The target is the thiol:disulfide interchange protein DsbD N-terminal domain-containing protein from Siphonobacter.

Target sequence: MRKIFTRLVVLLASVTSLWAQESVQQLEWDYSLSKTALQPGDEVELIVRAKVEKGWSLYSSDFKADIGPQPTHFEFVSNGTYSVLGPVVPISPQTKQDKTWEMNVSYFTKQAEFRQKVRIDKLDYFFTGYITGQVCHDKKGLCVPFRQAFNFDPRNAQ

Starting minibinder: DLKEKLKEAKEKAEKGEEPEIKFTIYYEKEDGSKPIPITLKGKAFKKKGKIVAYASIKFPGQEPLKYHFLKEPSIENVEEFIEFIKQQAKNN

Predicted complex (target, then binder):
Amino acid sequence: MRKIFTRLVVLLASVTSLWAQESVQQLEWDYSLSKTALQPGDEVELIVRAKVEKGWSLYSSDFKADIGPQPTHFEFVSNGTYSVLGPVVPISPQTKQDKTWEMNVSYFTKQAEFRQKVRIDKLDYFFTGYITGQVCHDKKGLCVPFRQAFNFDPRNAQ
Amino acid sequence: DLKEKLKEAKEKAEKGEEPEIKFTIYYEKEDGSKPIPITLKGKAFKKKGKIVAYASIKFPGQEPLKYHFLKEPSIENVEEFIEFIKQQAKNN
């Protein structure tokens, strides 16, 4: 029994550690909680912030597109320690019309903030998942797609 | 042969078709492990008199990432796109 649990824990840690190092130069991600000293059953907001490089924009999460500009998407990986409650909420995004794709988009410059309401299910909770999207430079006419893994343990966060 | 594929795709898109380009980049890690295959699929079509394009990028074990061009595709901005994909693979 112990060997099986130990191997499973090592495999999970190895997988999450590999993806925690992924980033794009245009974005610097930061994670925090809206409150501390949580117990199972408590509801809290997971706060996801990004510093966006000067001249670049990050798409928000509050629009839809089949093709063209893609919203920022959050995939929360269930690990039995927390539950996701409702949608990701972007905080104060800007809006513009993309003339090439003829659609309205929401975006951030300088700083982005997203909030996800969660319920804590266990004392040893931690948050894992992926953030996907695009960061664009209108003057250069370029977008850079990204897939950012996160593994946020707020009890050991620096 | 990327230049020829782009030229053919632009000609087809000018005719009102929706051509697709698919190719694979192999990224070689510094530790000597097997090269990582990255599949790129680009699609182009005509929208109100200009060529627009979008792509998907498939890293192993991940859902495809979607990408779009802010300007009409050219050899220059397609090469820039590929350079960014190589940088993304380097950071994985």

All structures and binding effects described here were computed, not measured.

## Trial 1: K47H

With K47H, the binder was predicted to bind less readily than the starting design, which served as the baseline. On binder strand 2, K47 had rested against target W101 and E102. The variant could not be placed reliably, so the histidine's contacts were unknown.

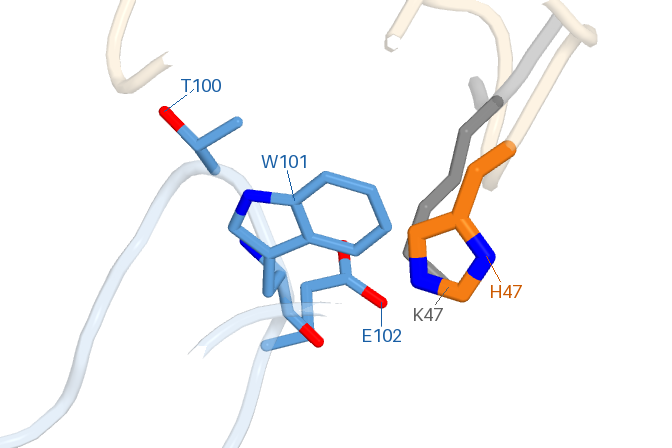
K47H on the earlier pose, with the old side chain gray, the new one orange, and target T100, W101 and E102 blue. Dashes in these pictures mark polar contacts in a single prediction; the text counts only contacts that most of the models share.

## Trial 2: Y54F, L65V, E80D

Against the baseline, Y54F, L65V and E80D were predicted to make a poorer binder. Binder Y54 had contacted target I67 and W101, L65 had met target T132, P145 and R147, and E80 had touched target L142. The mutations removed a hydroxyl and shortened two side chains, perhaps loosening the fit, but no dependable pose emerged.

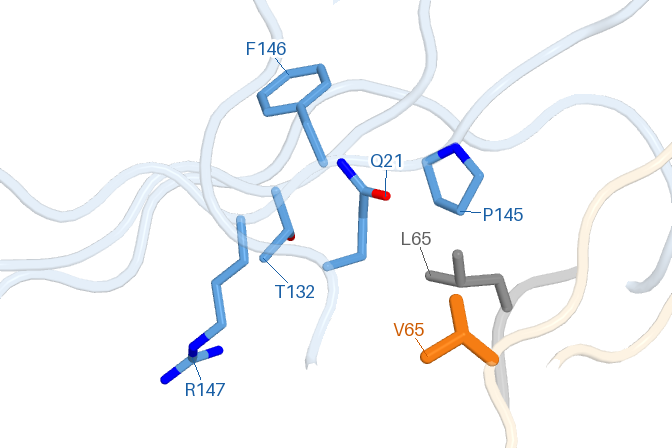
L65V beside target T132, P145 and R147.

## Trial 3: L65F, Y67L, L70Y

After L65F, Y67L and L70Y, the modelled interface was far less stable. Binder Y67, on strand 4, had hydrogen-bonded to the backbone of target C143, which a leucine side chain cannot do. The new rings may also have crowded target P145 and G141 to C143, though the variant's placement was uncertain.

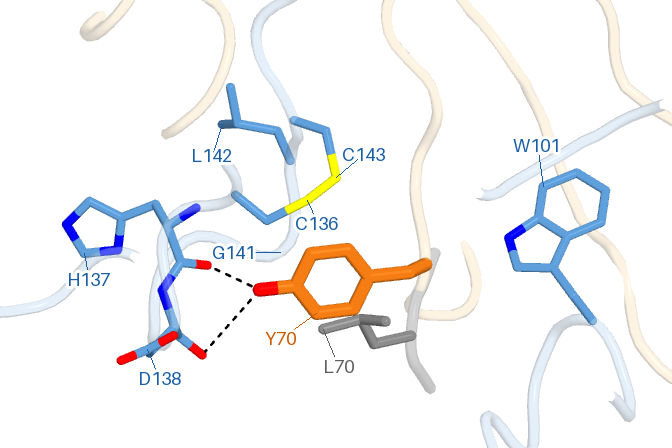
L70Y near target C136, G141, L142 and C143.

## Trial 4: H68P

The H68P variant's predicted binding was worse than the baseline's. Binder H68 had hydrogen-bonded to target Y59, Q134 and the G68 backbone. Proline lacks those polar groups and may have distorted strand 4, although there was no trustworthy pose to confirm it.

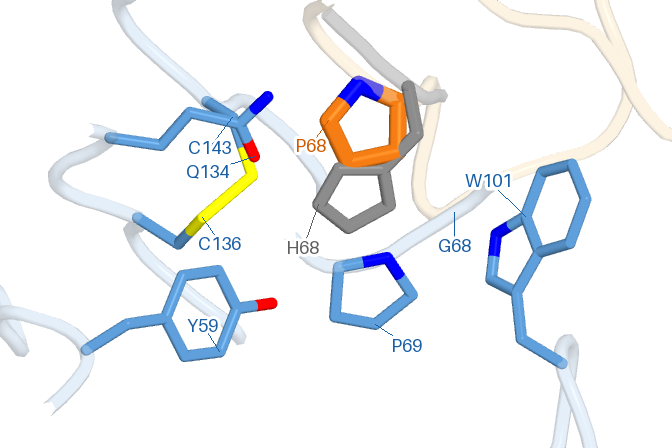
H68P on the earlier pose, among target Y59, G68, W101 and Q134.

## Trial 5: A53V, K66S, N92K

Between the A53V, K66S and N92K variant and the baseline, the predicted advantage went to the baseline. Binder A53 had grazed target W101, K66 had met target Q70 and Q134, and N92 had lain against target E22. With the new arrangement unresolved, the contacts did not identify a cause.

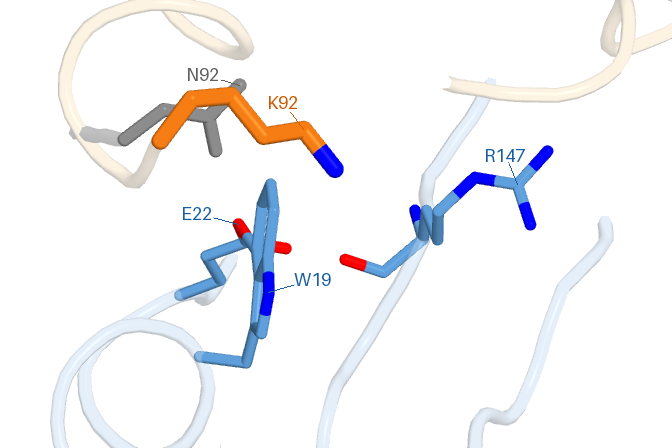
N92K on the earlier pose, near target W19, E22 and R147.

## Trial 6: K47H, Y67F, H68A

The change was K47H, Y67F and H68A, and the computed hold became far tighter. This variant became the baseline.

In a shifted pose, binder H47 hydrogen-bonded to the backbone of target W101. Binder F67 gave up the tyrosine's bond but nestled against target Q134, C143 and P145. The small binder A68 fitted against target G68, P69 and W101, and its backbone bonded to target Q134 in place of binder K66. Binder K50 gained a bond to the target K99 backbone and took over from binder K48 in the salt bridge to target E102.

Less bulk at position 68 may have let strand 4 settle more snugly, but no single mutation could take the credit. K47H had been unfavorable alone, yet belonged to a favorable combination.

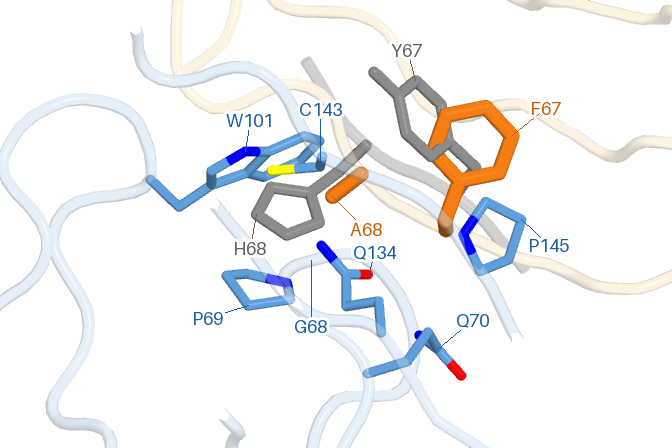
H68A and Y67F with target G68, P69, W101, Q134, C143 and P145.

## Trial 7: K71E

Carrying K71E, the binder was predicted to bind about as before, and the baseline stayed. This loop position lost its hydrogen bond to the target K140 backbone but still met target G141, suggesting that neither the bond nor the positive charge was essential.

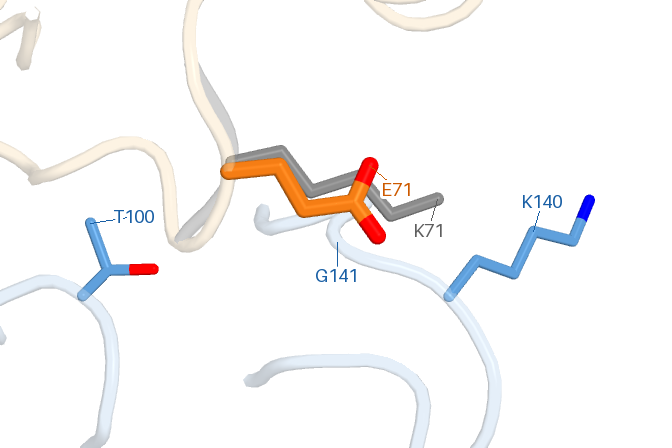
K71E on the new pose, beside target K140 and G141.

## Trial 8: A53K

Relative to the baseline, A53K was predicted to leave a far poorer binder. Binder A53, on strand 3, had only brushed target W101, and the variant had no convincing placement. The contacts did not explain the loss.

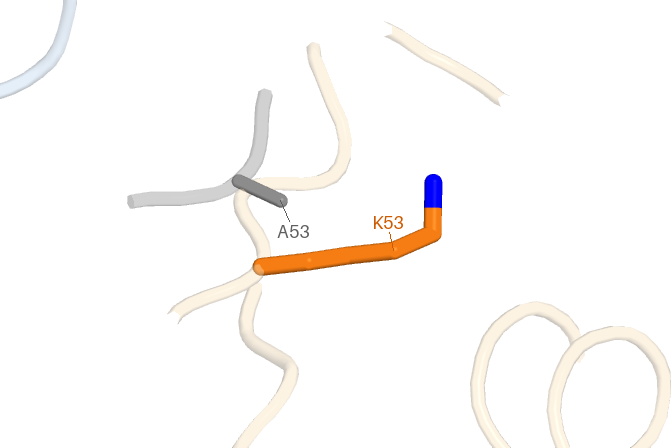
A53K, with no target residue close enough to draw.

## Trial 9: A53K, F59D, F67S

The interface after A53K, F59D and F67S was expected to be far less stable. The binder sat differently, with D59 losing the phenylalanine's contact with target Q21 and E22, and S67 scarcely reaching target C143 and P145. Removing the rings plausibly hurt, but A53K alone had already brought a large loss.

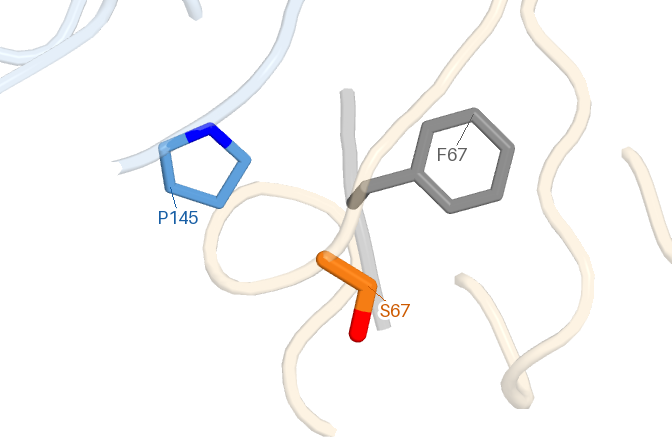
F67S on the new pose, beside target P145.

## Trial 10: A53E

The A53E variant's computed binding was roughly equivalent to the baseline's, and it was not kept. Like alanine, binder E53 only skimmed target W101, while the salt bridge to target E102 passed from binder K50 to K48. Since glutamate was tolerated, lysine's problem may have been charge more than size.

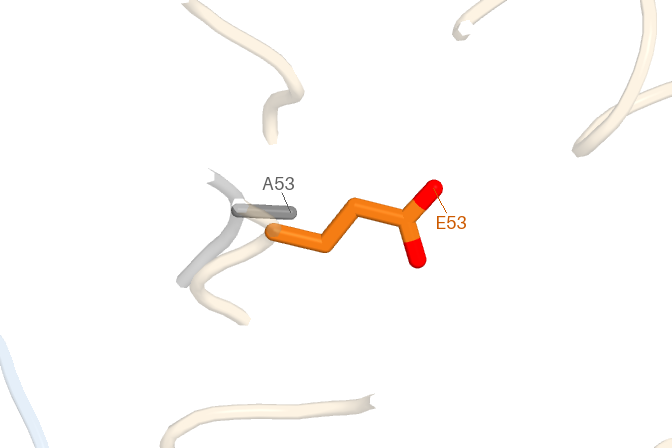
A53E, with no target residue within drawing range.

## Trial 11: N92F

N92F versus the baseline gave a predicted advantage to the baseline. The binder's terminal N92 had lightly touched target S23, and phenylalanine found no lasting partner. Binder V52 gained contact with target T100, but binder Q62 lost target E22. The ring probably added exposed hydrophobic surface for little return.

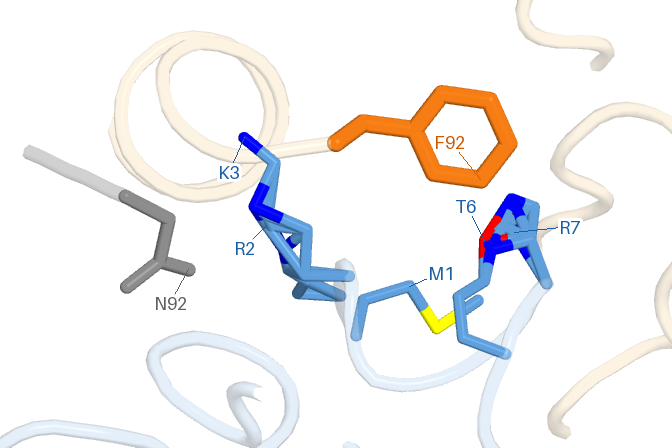
N92F on the new pose, near target M1, R2, K3, T6 and R7.

## Trial 12: E80P

The mutation was E80P, and the modelled hold became far looser. Both residues made only glancing contact with target L142, but binder F84, a turn along helix 2, lost target W56. Proline cannot donate a helical backbone hydrogen bond, so it probably disturbed the helix presenting F84.

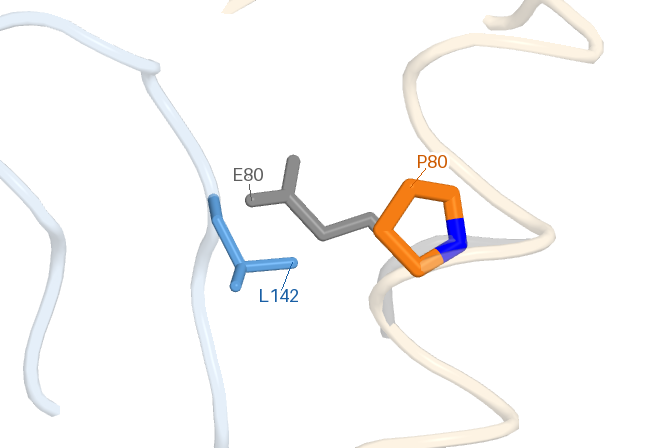
E80P on the new pose, beside target L142.

## Trial 13: V52W, A68Y, F81S

With V52W, A68Y and F81S, the binder was predicted to bind far less readily. Binder W52 reached target T100, Y68 exchanged target P69 for I67, and S81 traded packing against target L142 for a bond to the target C143 backbone. The pose moved, and binder H47, K48 and K50 lost their bonds to the target backbone. The larger rings may have pushed that region out of alignment.

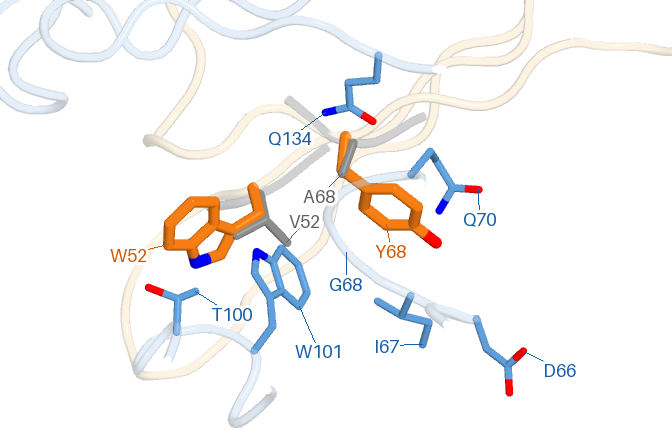
A68Y and V52W on the new pose, with target I67, G68, T100 and W101.

## Trial 14: Y54M

Against the baseline, Y54M was predicted to make a better binder, and it was carried forward. On strand 3, binder M54 kept the tyrosine's contacts with target I67, G68 and W101 and added target Q70. Binder K66 and Q88 gained bonds to the backbones of target D66 and S23, respectively. Flexible, nonpolar methionine may have followed this surface more closely than a rigid ring.

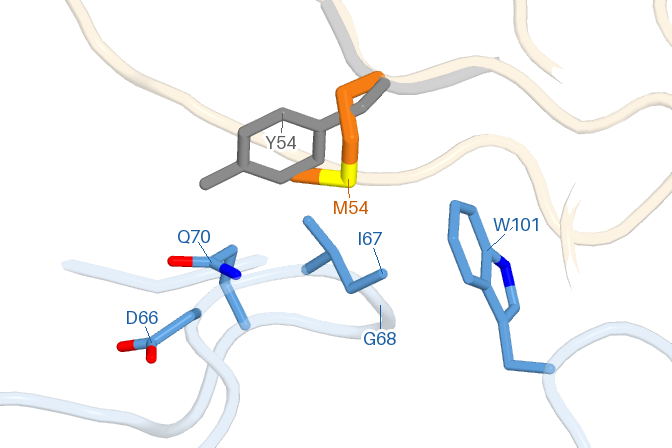
Y54M among target I67, G68, Q70 and W101.

## Trial 15: F45V, K50L, N92D

After F45V, K50L and N92D, the modelled interface was less stable than the new baseline's. Binder V45 no longer reached target I67 and W101. Binder L50 still met target T100, but lost the bond to target K99 and the salt bridge to target E102. Binder D92 merely brushed target Q21 and Q25. Any of these could have contributed.

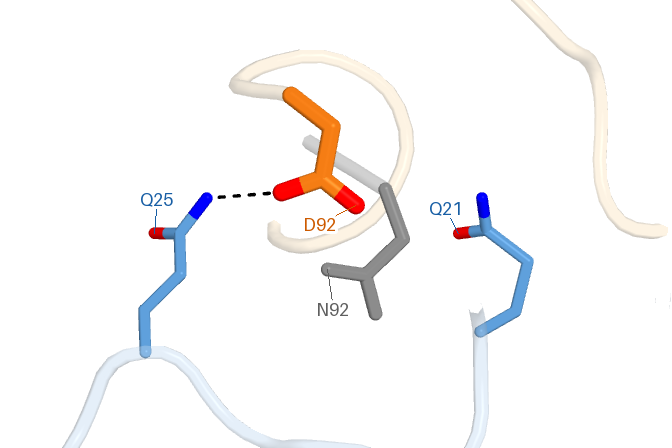
N92D on the new pose, near target Q21 and Q25.

## Trial 16: P64Q, K66H, F81M

The variant with P64Q, K66H and F81M was judged far worse in predicted binding. In a different pose, binder H66 lay against target P145, whereas lysine had bonded to the target D66 backbone. Binder M81 kept target L142 but lost V144, and binder position 64 had no stable contact either way. The lost bond and thinner packing may both have mattered.

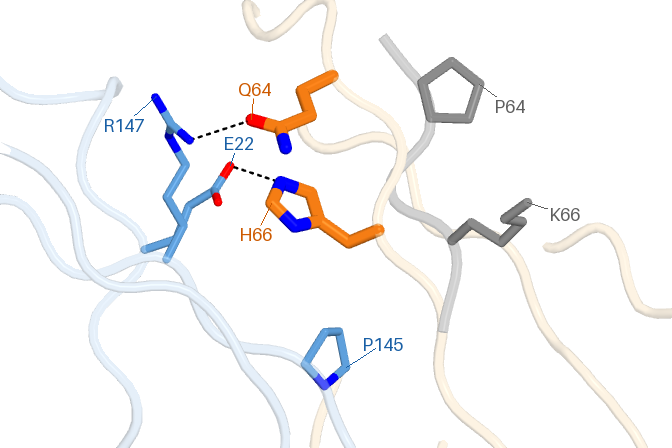
K66H and P64Q on the new pose, with target E22, P145 and R147.

## Trial 17: F84W

Comparing F84W with the baseline gave the computed advantage to the baseline. Binder F84 had fitted against target W56, L142 and V144. Tryptophan instead met target V24, V144 and P145 in a shifted pose, and binder I57 lost target P145. The larger ring apparently did not suit the original hydrophobic patch.

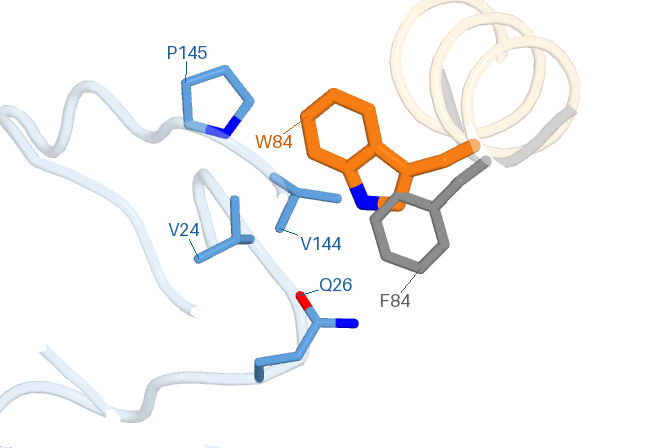
F84W on the new pose, near target V24, V144 and P145.

## Trial 18: D31T, F69S, L70I

The change was D31T, F69S and L70I, and the predicted hold was about the same, so the baseline stood. Binder position 31 made no persistent target contact. Binder S69 and I70 kept their backbone bonds to target W101 and T100, and isoleucine still covered target C136 and C143. Backbone bonds need no particular side chain, which may explain the tolerance.

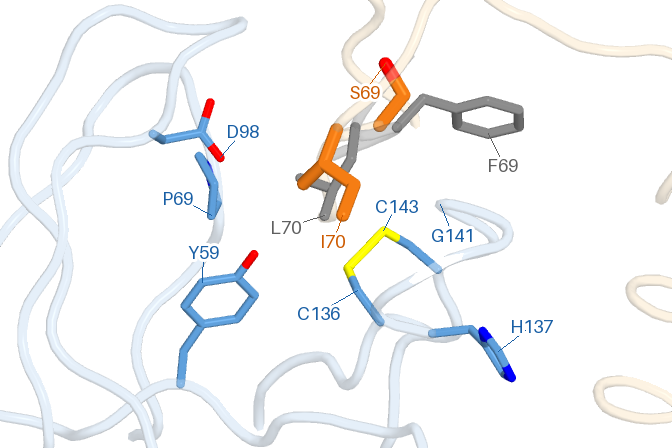
L70I and F69S near target C136, G141 and C143.

## What this target wants

The best design came from trial 14. It carried K47H, Y54M, Y67F and H68A, and was predicted to bind far better than the start, with a confidently modelled interface.

Final sequence: DLKEKLKEAKEKAEKGEEPEIKFTIYYEKEDGSKPIPITLKGKAFKHKGKIVAMASIKFPGQEPLKFAFLKEPSIENVEEFIEFIKQQAKNN

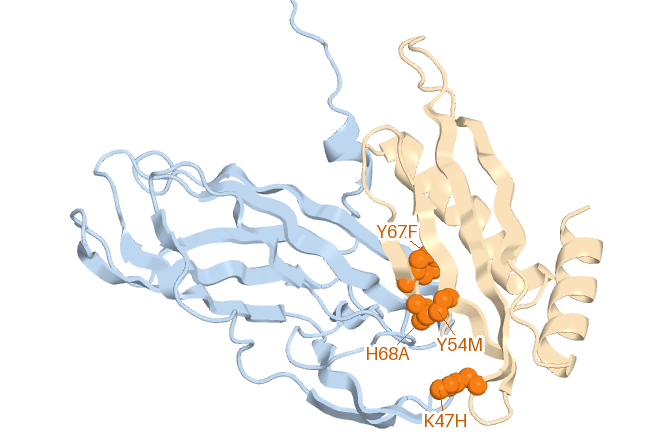
The final complex, with the target pale blue, the binder pale orange and the mutated side chains as orange spheres.

Around target I67, G68 and W101, the predictions favor close nonpolar packing from binder F45, V52, a flexible M54 and a small A68. Binder H47, K48 and K50 add polar contacts along target K99 to E102, while the binder backbone at 68 to 70 bonds to target Q134, W101 and T100. The support for binder H47, F67 and A68 applies to them as a set.

Along target L142 to P145, the predictions favor the hydrophobic binder residues L65, F67, F81 and F84, with leucine or isoleucine at 70. They disfavor proline at binder 68 or 80, lysine at 53, tryptophan at 84 and phenylalanine at 92, as well as combinations that strip away interface phenylalanines or crowd target W101 with larger rings.